# An antibody Fv against human Galectin-12: a design review

This site on the galectin domain of human Galectin-12 poses a problem of mixed chemistry. Arginines, aspartates and histidines, many of them on loops, lie alongside tryptophan and phenylalanine rings. A binder has to accommodate both signs of charge, cover nonpolar surface and replace the hydrogen bonds that polar groups lose when water is displaced.

Target sequence: YVTTIFGGLHAGKMVMLQGVVPLDAHRFQVDFQCGCSLCPRPDIAFHFNPRFHTTKPHVICNTLHGGRWQREARWPHLALRRGSSFLILFLFGNEEVKVSVNGQHFLHFRYRLPLSHVDTLGIFGDILVEAVGFL

Starting Fv: VH: QVQLVQSGAEVKKPGASVKVSCKASGYTFLDYSMHWVRQAPGQGLEWMGYIRMVDIITKYAQNFQDRVTMTRDTSISTAYMELSRLRSDDTAVYYCARELSTPDGDYIAYWGQGTTVTVSS VL: DIVMSQSPSSLSASVGDRVTITCKSSQSRSYYVGSPLYLAWYQQKPGKSPKLLIYWVFTRASGVPDRFSGSGSGTDFTLTISSLQPEDFATYYCQQYAGVYTFGQGTKLEIK

Predicted structure:
């Protein structure tokens, strides 16, 4: 799933993702991208990557800049559950994005690339997307 | 350091079964899927399937669906692949292989040394 | 299931040559700009286990020399070796994930 974020992103914007995590889910990712070109690959300002297939489910966050992944930020707890529906909210602030899951704060990620360059949303992997909203 | 050590070579007759073992070390055994890939003499690589260690979910290639069973024993960090109703064209080297997790998905990256299985009358 | 077709099946080349190996998928999975491209390249020397060279079409695995590069999109992918070294004579496989893992039939690279 790839879509344009009409009007781009700036502080005060929110992105909503509603869906279901399958029982056999391995991993999925939500990428806030700077462009949508195939080659060169676009920068990813915020990569949000829940992983379910381990004894300690966790989330990896990162940035892709100039075709190179930067330093991983790891959250050792995962608020999403296999076999359950979810609502994820990405609230973009001045210096960081805050992520909530089912109405509860989950994590934050400080920007490493300018938020104003983000114009594309990518959603890939093991979830069933029910709705995407831009608020 | 990730190491996968497989059981030794086997000679089987048609109609028999073979069970190849793959002992893992250097990582948390339950955190990664194990793949099985075979290679007939002079032929290419053929993916057989995987087993997801944390919850024992398996996925098999269609050609092996009715003959292959993948299992594990967590007490000894060992994965198994059993192939039944052997035919002469099952003669191959059988590899176990562990995934590498990347931001861009999971790729087969850490391979065992291979186990030669010969099926002859 | 996806079928992966490599060409050529074999290739003779000299040290220092630039070589290109192609891989074609039976199905296009690039419906959208930025869609995931789960394509990898492997090297295998006789009597040895395969070695991961390239993943995500373009990304070299750890310890892989920069003379190896990947390219492509849609259904057509290439592995390029810019200046062939003696240790590069091997068989090369592409592999794609699309619900299952599928290898190409291989390309054998031999010394001329």
């Amino acid at each position: 799933y790839v879509t344009t974020i009409f009007g781009g992103l700036h502080a005060g914007k929110m992105v909503m993702l509603q869906g279901v995590v399958p029982l056999d889910a391995h991993r999925f990712q939500v990428d806030f991208q700077c462009g949508c070109s195939l080659c060169p690959r676009p920068d990813i300002a915020f990569h949000f990557n829940p992983r379910f297939h381990t004894t300690k489910p966790h989330v990896i966050c990162n940035t892709l800049h100039g075709g190179r992944w930067q330093r991983e930020a790891r959250w050792p707890h995962l608020a999403l559950r296999r076999g359950s529906s979810f609502l994820i909210l990405f609230l973009f602030g001045n210096e960081e994005v805050k992520v909530s899951v089912n109405g509860q704060h989950f994590l934050h990620f400080r920007y490493r690339l300018p938020l104003s360059h983000v114009d594309t949303l990518g959603i890939f992997g093991d979830i069933l997307v029910e709705a995407v909203g831009f608020l | 350091q990730v190491q996968l050590v497989q059981s030794g070579a086997e000679v089987k007759k048609p109609g028999a079964s073979v069970k190849v073992s793959c002992k893992a070390s250097g990582y948390t055994f339950l955190d990664y899927s194990m793949h099985w890939v075979r290679q007939a003499p002079g032929q290419g690589l053929e993916w057989m399937g995987y087993i997801r260690m944390v919850d024992i979910i398996t996925k098999y290639a269609q050609n092996f669906q009715d003959r292959v069973t993948m299992t594990r024993d967590t007490s000894i960090s060992t994965a198994y692949m059993e192939l039944s109703r052997l035919r002469s064209d099952d003669t191959a080297v059988y590899y176990c292989a562990r995934e590498l997790s990347t931001p861009d998905g999971d790729y087969i990256a850490y391979w065992g040394q291979g186990t030669t299985v010969t099926v002859s009358s | 299931d996806i079928v992966m077709s490599q060409s050529p099946s074999s290739l003779s080349a000299s040290v220092g040559d630039r070589v290109t190996i192609t891989c074609k998928s039976s199905q296009s999975r690039s419906y959208y700009v930025g869609s995931p491209l789960y394509l990898a390249w492997y090297q295998q020397k006789p009597g040895k286990s395969p070695k991961l060279l390239i993943y995500w079409v373009f990304t070299r695995a750890s310890g892989v020399p920069d003379r190896f590069s990947g390219s492509g999109s849609g259904t057509d992918f290439t592995l390029t070796i810019s200046s062939l070294q003696p240790e590069d004579f091997a068989t090369y496989y592409c592999q794609q994930y699309a619900g299952v893992y599928t290898f190409g039939q291989g390309t054998k690279l031999e010394i001329k």

Residues are numbered sequentially along each chain, not by an antibody scheme. All structures and binding outcomes here are computed predictions, and none comes from an experiment. Each design is compared with its parent, the best design up to that point.

## 1. Heavy-chain 52 and 102, light-chain 33 and 100

Heavy-chain p.Arg52Leu and p.Thr102Ser accompany light-chain p.Val33Ala and p.Val100Tyr. In CDR-H2, Arg52 hydrogen-bonds to the backbone of target Asp24 and Ala25 and rests against His53, near the like charge of Arg82. The Thr102 backbone bonds to target Arg27, while the valines contribute little contact.

The set is predicted to be tolerated and is not kept. Leu52 lies against target His26 and His53, Ala33 meets target Asp126, and Tyr100 finds no lasting partner. Ser102 keeps the backbone bond, which presumably needs no threonine methyl.

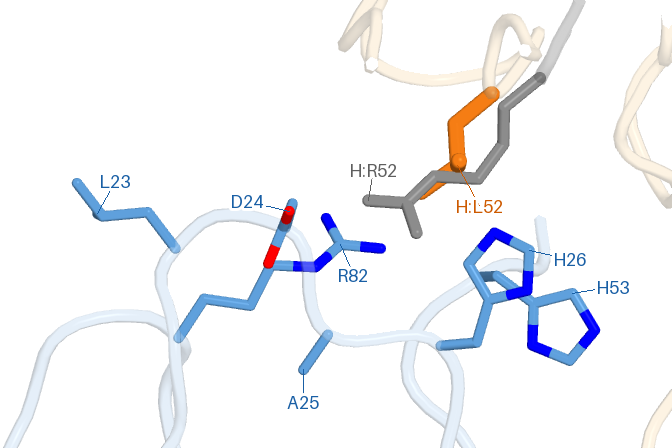
Heavy-chain p.Arg52Leu near target Asp24, His26, His53 and Arg82, with the old side chain gray, the new one orange and target residues blue. Each close-up shows one of several predicted models, with close polar atoms joined by dashes; a bond that most other predictions lack is treated as absent in the text.

## 2. Heavy-chain 54, 104 and 105, light-chain 35

This design combines heavy-chain p.Val54Thr, p.Asp104Tyr and p.Gly105Trp with light-chain p.Ser35Val. Val54 covers target His53 to Thr55, and Ser35 grazes target Phe124. In CDR-H3, Asp104 engages target Arg41 and Trp69, and the Gly105 backbone bonds to target Arg27.

Predicted affinity falls steeply. No reliable binding arrangement emerges; the large rings may overcrowd CDR-H3, but no mutation is isolated.

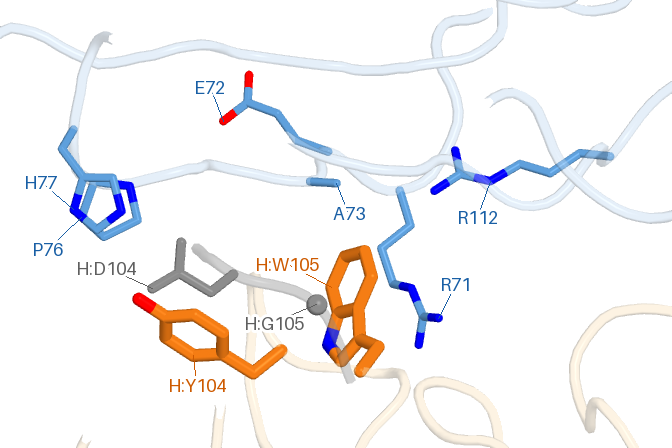
Heavy-chain p.Gly105Trp and p.Asp104Tyr near target Arg71, Glu72 and His77, with the parent overlaid on the new pose.

## 3. Heavy-chain 52

Heavy-chain p.Arg52His alone replaces the arginine that bonds to the backbone of target Asp24 and Ala25.

Predicted affinity is essentially unchanged, and the parent stays. His52 hydrogen-bonds to target His26 and Arg82, while heavy-chain Leu30 and Asp31 lose contacts with target Thr55. The gains and losses may cancel.

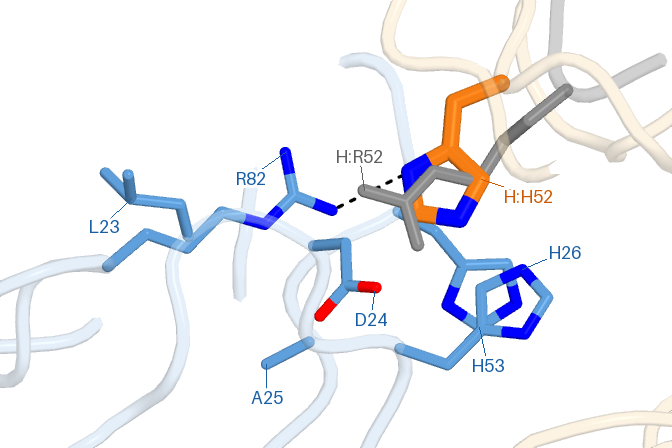
Heavy-chain p.Arg52His beside target His26, His53 and Arg82.

## 4. Heavy-chain 54, 99 and 105

The heavy-chain mutations are p.Val54Gly, p.Glu99Thr and p.Gly105Gln. Val54 rests on target His53 to Thr55, Glu99 brushes target His26, and Gly105 bonds to target Arg27.

The result is a large predicted loss, with a complex too uncertain to read. Gly105 is also replaced in design 2, suggesting that the loop needs glycine, although Val54 changes both times too.

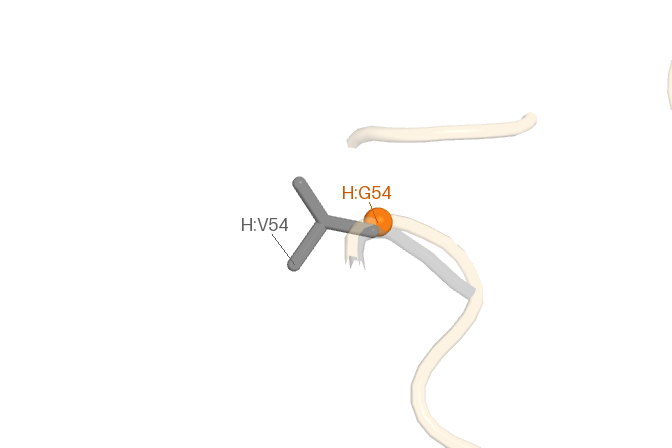
Heavy-chain p.Val54Gly, with the parent overlaid on the new pose and no target residue near enough to draw.

## 5. Heavy-chain 52

Heavy-chain p.Arg52Thr puts a short, neutral side chain where arginine reaches target Asp24, Ala25 and His53.

It is predicted to be tolerated, without displacing the parent. Thr52 and heavy-chain Tyr50 settle against target His26, which loses its hydrogen bond to heavy-chain Asp106. Removing the positive charge near target Arg82 appears insufficient for a gain.

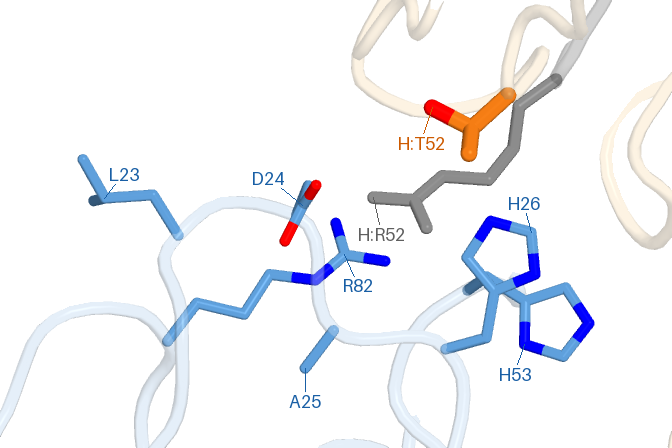
Heavy-chain p.Arg52Thr with target Asp24, His26 and Arg82.

## 6. Heavy-chain 30, 99 and 101

Heavy-chain p.Leu30His, p.Glu99Ser and p.Ser101Asp come together. Leu30 leans on target Thr55, Glu99 skims target His26, and Ser101 just reaches target Arg27, Arg51 and His53.

This is a poorer predicted binder. His30 still meets target Thr55, and Asp101 forms salt bridges with both target arginines, but heavy-chain Asp106 loses its bridge to Arg27. The new acid may compete with the existing one, though the other mutations could also be responsible.

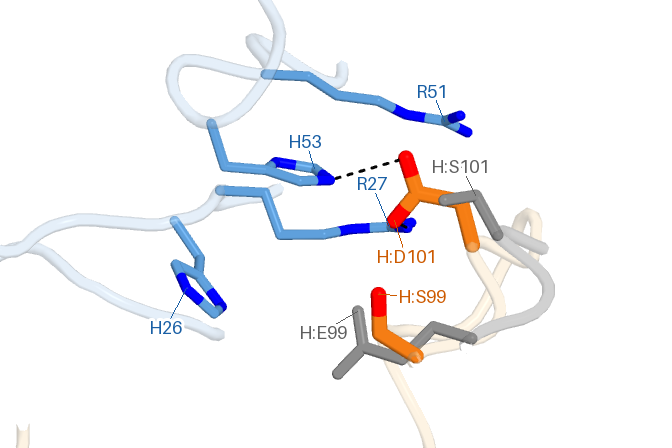
Heavy-chain p.Ser101Asp and p.Glu99Ser among target His26, Arg27, Arg51 and His53.

## 7. Heavy-chain 104

Heavy-chain p.Asp104Met removes the carboxylate that pairs with target Arg41 and hydrogen-bonds to Trp69.

Predicted affinity holds level, so the parent remains. Met104 lies along target Gln29 and Trp69, and the CDR-H3 backbone gains bonds to target His47 and Arg51. These plausibly compensate for the salt bridge.

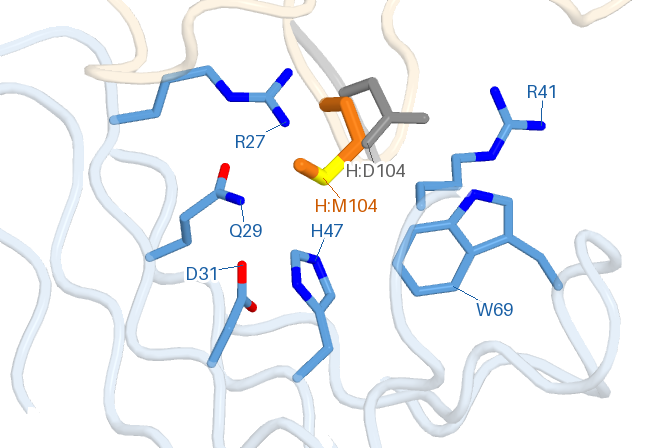
Heavy-chain p.Asp104Met near target Gln29, Arg41 and Trp69.

## 8. Heavy-chain 52 and 54, light-chain 56

Heavy-chain p.Arg52Ser and p.Val54Trp join light-chain p.Trp56Gln. Arg52 contacts target Asp24, Ala25 and His53, Val54 covers target His53 to Thr55, and Trp56 rests against target Arg41.

The combination is predicted to be neutral and is set aside. Ser52 and Gln56 hardly reach the target, but Trp54 covers target Thr54 and Thr55 and bonds to the Thr54 backbone, perhaps offsetting those losses.

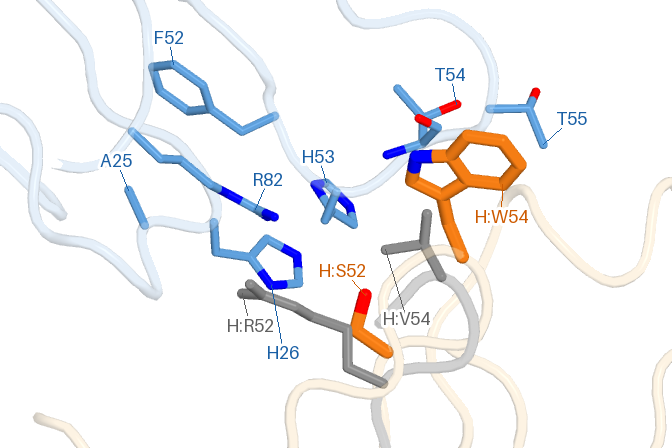
Heavy-chain p.Val54Trp and p.Arg52Ser facing target His53, Thr54 and Thr55.

## 9. Heavy-chain 30

Heavy-chain p.Leu30Thr shortens the CDR-H1 side chain that lies against target Thr55.

There is no clear predicted gain or loss, and leucine stays. Thr30 makes only glancing contact, while light-chain Tyr31 picks up target Gln33 and Leu38. The leucine contact seems minor or readily compensated.

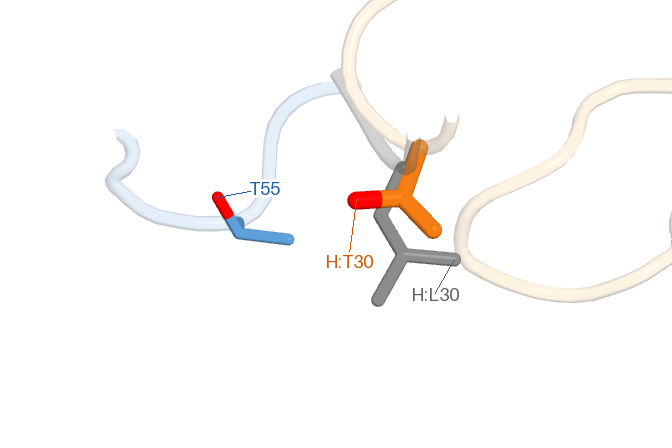
Heavy-chain p.Leu30Thr next to target Thr55.

## 10. Heavy-chain 104

Heavy-chain p.Asp104Leu places a branched hydrocarbon where aspartate engages target Arg41 and Trp69.

The mutation is predicted to be severely damaging, and the Fv has no dependable placement. Lost charge alone cannot explain this, since methionine is tolerated. Leucine's branching may fit poorly where a flexible chain can adapt.

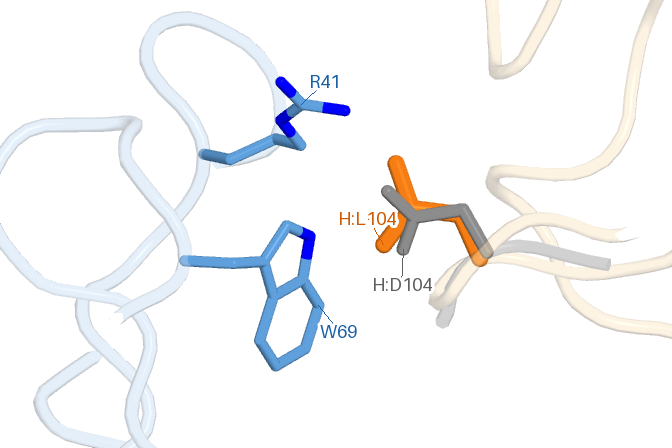
Heavy-chain p.Asp104Leu with target Arg41 and Trp69.

## 11. Heavy-chain 52

Heavy-chain p.Arg52Met substitutes a long, uncharged side chain for the arginine that bonds to target Asp24 and Ala25 near Arg82.

Predicted affinity rises, and this design becomes the parent. Met52 fits against target Asp24 and His26. Heavy-chain Ser33 and Tyr50 also engage His26, and heavy-chain Lys59 forms a salt bridge with Asp24. Other uncharged replacements bring no predicted gain, so methionine's reach and flexibility probably matter beyond charge relief.

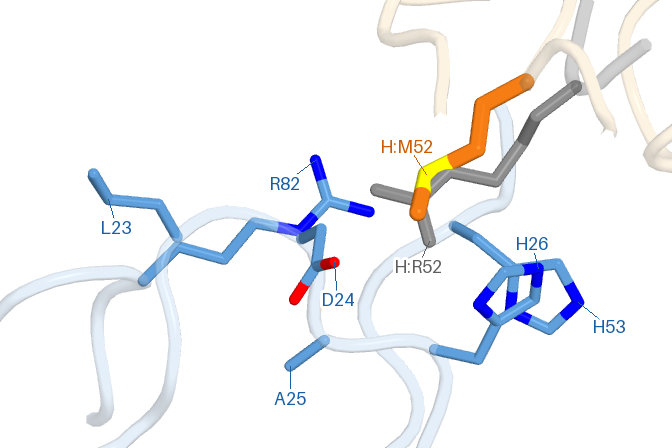
Heavy-chain p.Arg52Met beside target Asp24, His26 and Arg82.

## 12. Heavy-chain 57 and 100, light-chain 31 and 38

Heavy-chain p.Ile57Leu and p.Leu100Glu accompany light-chain p.Tyr31Asn and p.Tyr38Phe. Ile57 touches target Asp24 and Arg82, and Leu100 has no regular partner. Tyr31 meets target Leu128, while Tyr38 covers target Phe124 and bonds to the Gly125 backbone.

The set is predicted to be damaging. Leu57, Asn31 and Phe38 keep only marginal contact, and Glu100 gains none. Looser packing across both chains is a likely cause.

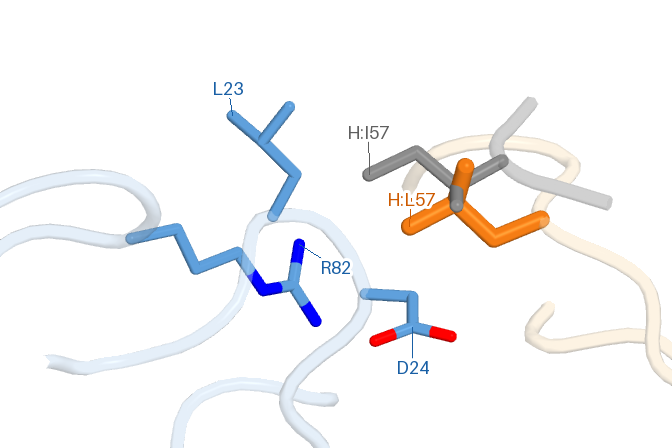
Heavy-chain p.Ile57Leu near target Leu23, Asp24 and Arg82.

## 13. Heavy-chain 31 and 52, light-chain 33

Here heavy-chain p.Asp31Asn and p.Met52Asp join light-chain p.Val33Ile. Asp31 hydrogen-bonds to target Thr55, and Met52 touches target Asp24 and His26. Val33 nestles among target Tyr1, Ile123, Ile127 and Val129, with a backbone bond to Gly125.

Predicted binding is comparable, and the parent is retained. Asn31 still bonds to target Thr55, Ile33 moves to target Pro22 and Asp126, and Asp52 pairs with target Arg82. That salt bridge may substitute for methionine's packing.

## 14. Heavy-chain 33, 54, 102 and 106

The heavy-chain mutations are p.Ser33Tyr, p.Val54Ser, p.Thr102Ser and p.Asp106Glu. Ser33 bonds to target His26, Val54 covers target Thr54 and Thr55, and Thr102 and Asp106 hold target Arg27.

This is a far poorer predicted binder. Tyr33 and Glu106 both contact target His26 and His53, and Glu106 keeps the salt bridge. However, heavy-chain Met52 leaves His26 and heavy-chain Pro103 loses its backbone bond to target Arg27. Added bulk may displace neighbours, though the contacts hardly explain so large a fall.

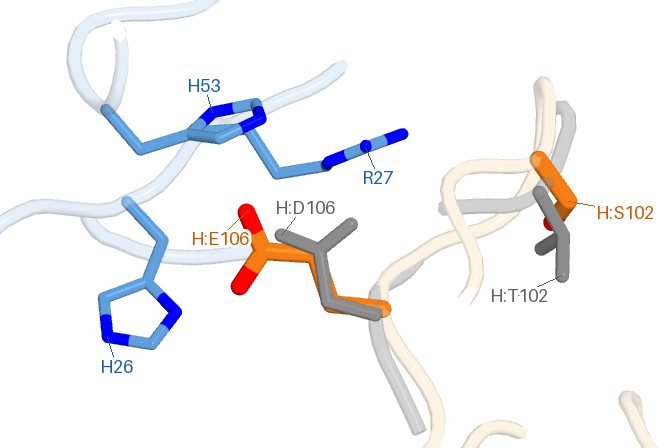
Heavy-chain p.Asp106Glu and p.Thr102Ser around target His26, Arg27 and His53.

## 15. Heavy-chain 52 and 104, light-chain 32 and 33

Heavy-chain p.Met52Trp and p.Asp104Trp come with light-chain p.Tyr32Arg and p.Val33Phe. Met52 touches target Asp24 and His26, and Asp104 pairs with target Arg41. Tyr32 contacts target Asp24 and Asp126, and Val33 occupies the patch around target Ile123.

Predicted affinity falls. Trp52 shifts to target Phe52, His53 and Arg82, and Trp104 covers target Arg41, Leu64 and Trp69. Arg32 and Phe33 both reach target Val129. The larger residues find new surface, but apparently not enough to repay the contacts surrendered.

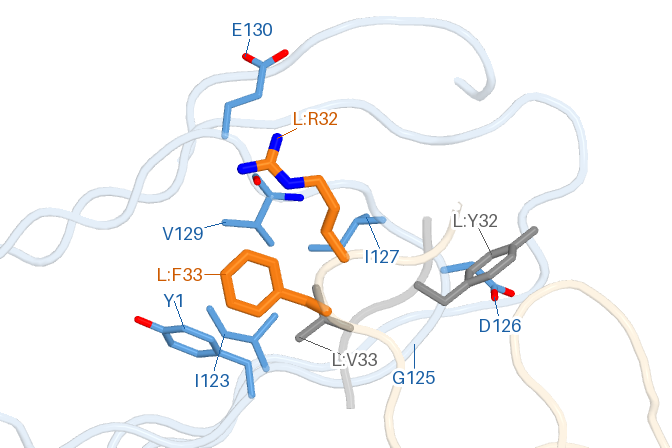
Light-chain p.Val33Phe and p.Tyr32Arg by target Tyr1, Ile123, Asp126 and Val129.

## 16. Heavy-chain 33, light-chain 36 and 38

Heavy-chain p.Ser33Ala is combined with light-chain p.Pro36Asp and p.Tyr38Phe. Ser33 bonds to target His26, Tyr38 bonds to the target Gly125 backbone, and Pro36 has no persistent contact in this parent.

The set is predicted to be advantageous and is carried forward. Phe38 still covers target Phe124 and Gly125, while Ala33 and Asp36 lack steady partners. Heavy-chain Tyr50 now bonds to target His26, possibly replacing serine's contribution. The contacts do not clearly explain the gain.

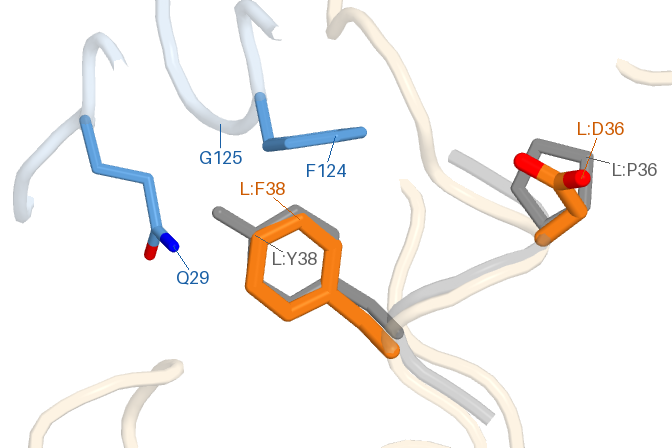
Light-chain p.Tyr38Phe and p.Pro36Asp with target Gln29, Phe124 and Gly125.

## 17. Heavy-chain 33, 53 and 56, light-chain 38

Heavy-chain p.Ala33Ser and light-chain p.Phe38Tyr restore the earlier hydroxyls, alongside heavy-chain p.Met53Ile and p.Ile56Gly. Of the outgoing residues, only Phe38 consistently touches the target, at Phe124 and Gly125.

A predicted gain makes this the new parent. Ser33 again bonds to target His26 and Tyr38 to target Gly125. Ile53 and Gly56 make no lasting contact, but their neighbours Met52 and Val54 regain target Asp24 and His53, respectively. CDR-H2 may be better seated, although no mutation is tested alone.

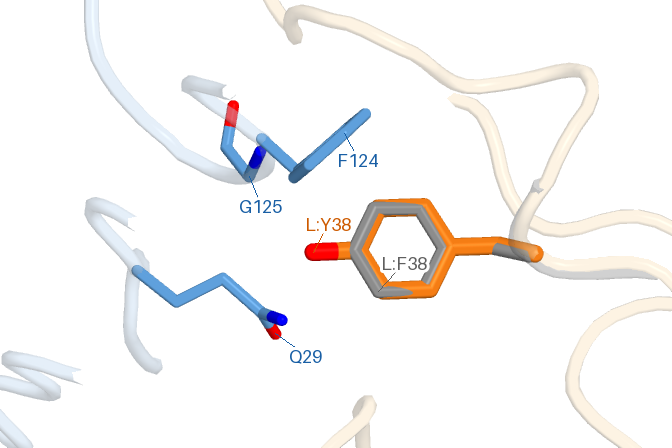
Light-chain p.Phe38Tyr beside target Gln29, Phe124 and Gly125.

## 18. Heavy-chain 33 and 52, light-chain 31 and 58

Heavy-chain p.Ser33Pro and p.Met52Leu join light-chain p.Tyr31Asn and p.Phe58Ala. Ser33 bonds to target His26, and Met52 spans target Asp24, His26 and His53. Tyr31 touches target Leu128, and Phe58 touches target Leu38.

These mutations are predicted to be tolerated but are not adopted. Pro33 and Leu52 meet target His53, Leu52 retains target His26, Ala58 still reaches target Leu38, and Asn31 disengages. A renewed bond from heavy-chain Tyr50 to target His26 may cushion the losses.

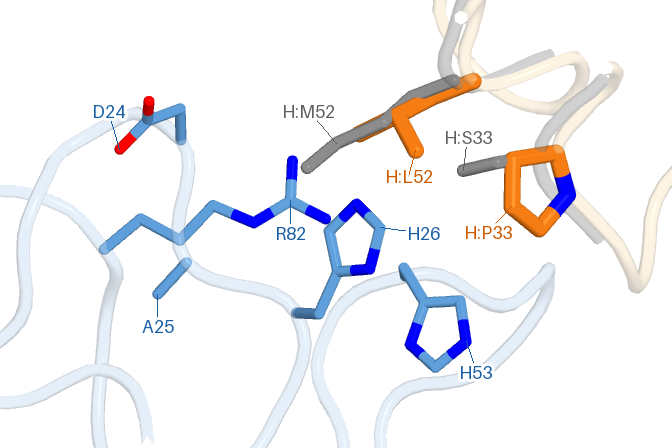
Heavy-chain p.Met52Leu and p.Ser33Pro near target Asp24, His26 and His53.

## 19. Heavy-chain 103

Heavy-chain p.Pro103Tyr replaces the CDR-H3 proline that rests on target Trp69 and bonds through its backbone to Arg27.

Predicted affinity drops sharply. Tyr103 reaches target Ile60, Asn62, Trp69 and Glu72, but the Fv shifts and CDR-H1 loses contacts with target Thr54 and Thr55. Proline's compact, rigid ring probably supports a placement that tyrosine cannot.

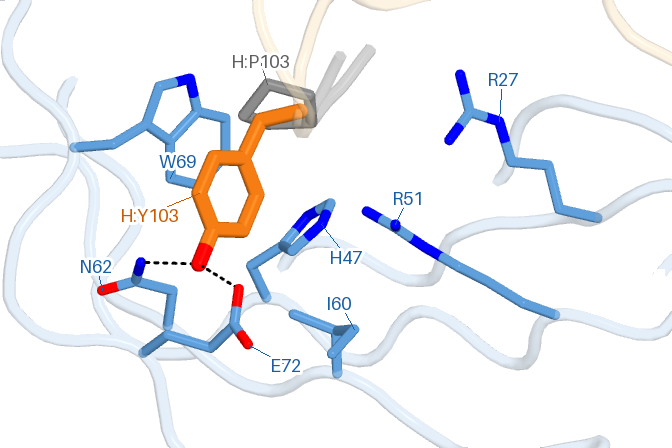
Heavy-chain p.Pro103Tyr among target Arg27, Asn62, Trp69 and Glu72.

## The resulting Fv and what the predictions favor

Design 17 is the best overall, a far better predicted binder than the starting Fv, with a confidently modelled interface. It carries heavy-chain p.Arg52Met, p.Met53Ile and p.Ile56Gly, and light-chain p.Pro36Asp.

Final Fv: VH: QVQLVQSGAEVKKPGASVKVSCKASGYTFLDYSMHWVRQAPGQGLEWMGYIMIVDGITKYAQNFQDRVTMTRDTSISTAYMELSRLRSDDTAVYYCARELSTPDGDYIAYWGQGTTVTVSS VL: DIVMSQSPSSLSASVGDRVTITCKSSQSRSYYVGSDLYLAWYQQKPGKSPKLLIYWVFTRASGVPDRFSGSGSGTDFTLTISSLQPEDFATYYCQQYAGVYTFGQGTKLEIK

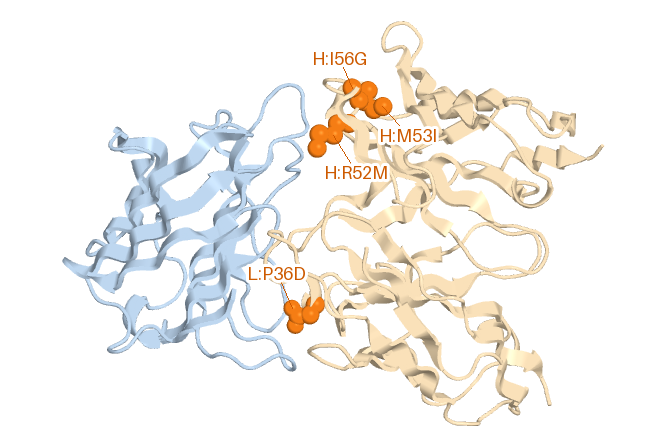
The whole final complex, with the target pale blue, the binder pale orange and side chains that differ from the start as orange spheres.

The predictions favor a CDR-H3 that holds target Arg27 through the backbone of heavy-chain Thr102, Pro103 and Gly105 and the carboxylate of Asp106. They support keeping the proline and, less certainly, the glycine. Heavy-chain position 104, near target Arg41 and Trp69, accepts aspartate or flexible methionine, but not leucine.

Against target Asp24, His26 and His53, heavy-chain Met52 gives the only predicted gain traced to a single mutation, although aspartate and leucine match it within combinations. Around it, heavy-chain Asp55 and Lys59 complement the charges of target Arg82 and Asp24. Target Thr54 and Thr55 appear to prefer a hydrophobic partner at heavy-chain position 54, with hydrogen bonding from heavy-chain Asp31.

The favored light-chain surface sets aromatic Tyr38 and Trp56 and compact Val33 around target Phe124. Positions without steady contacts also merit attention, since they alone separate design 17 from design 11. The predictions argue against large aromatic residues at heavy-chain positions 103 to 105, and against adding contacts at the cost of the existing hold on target Arg27.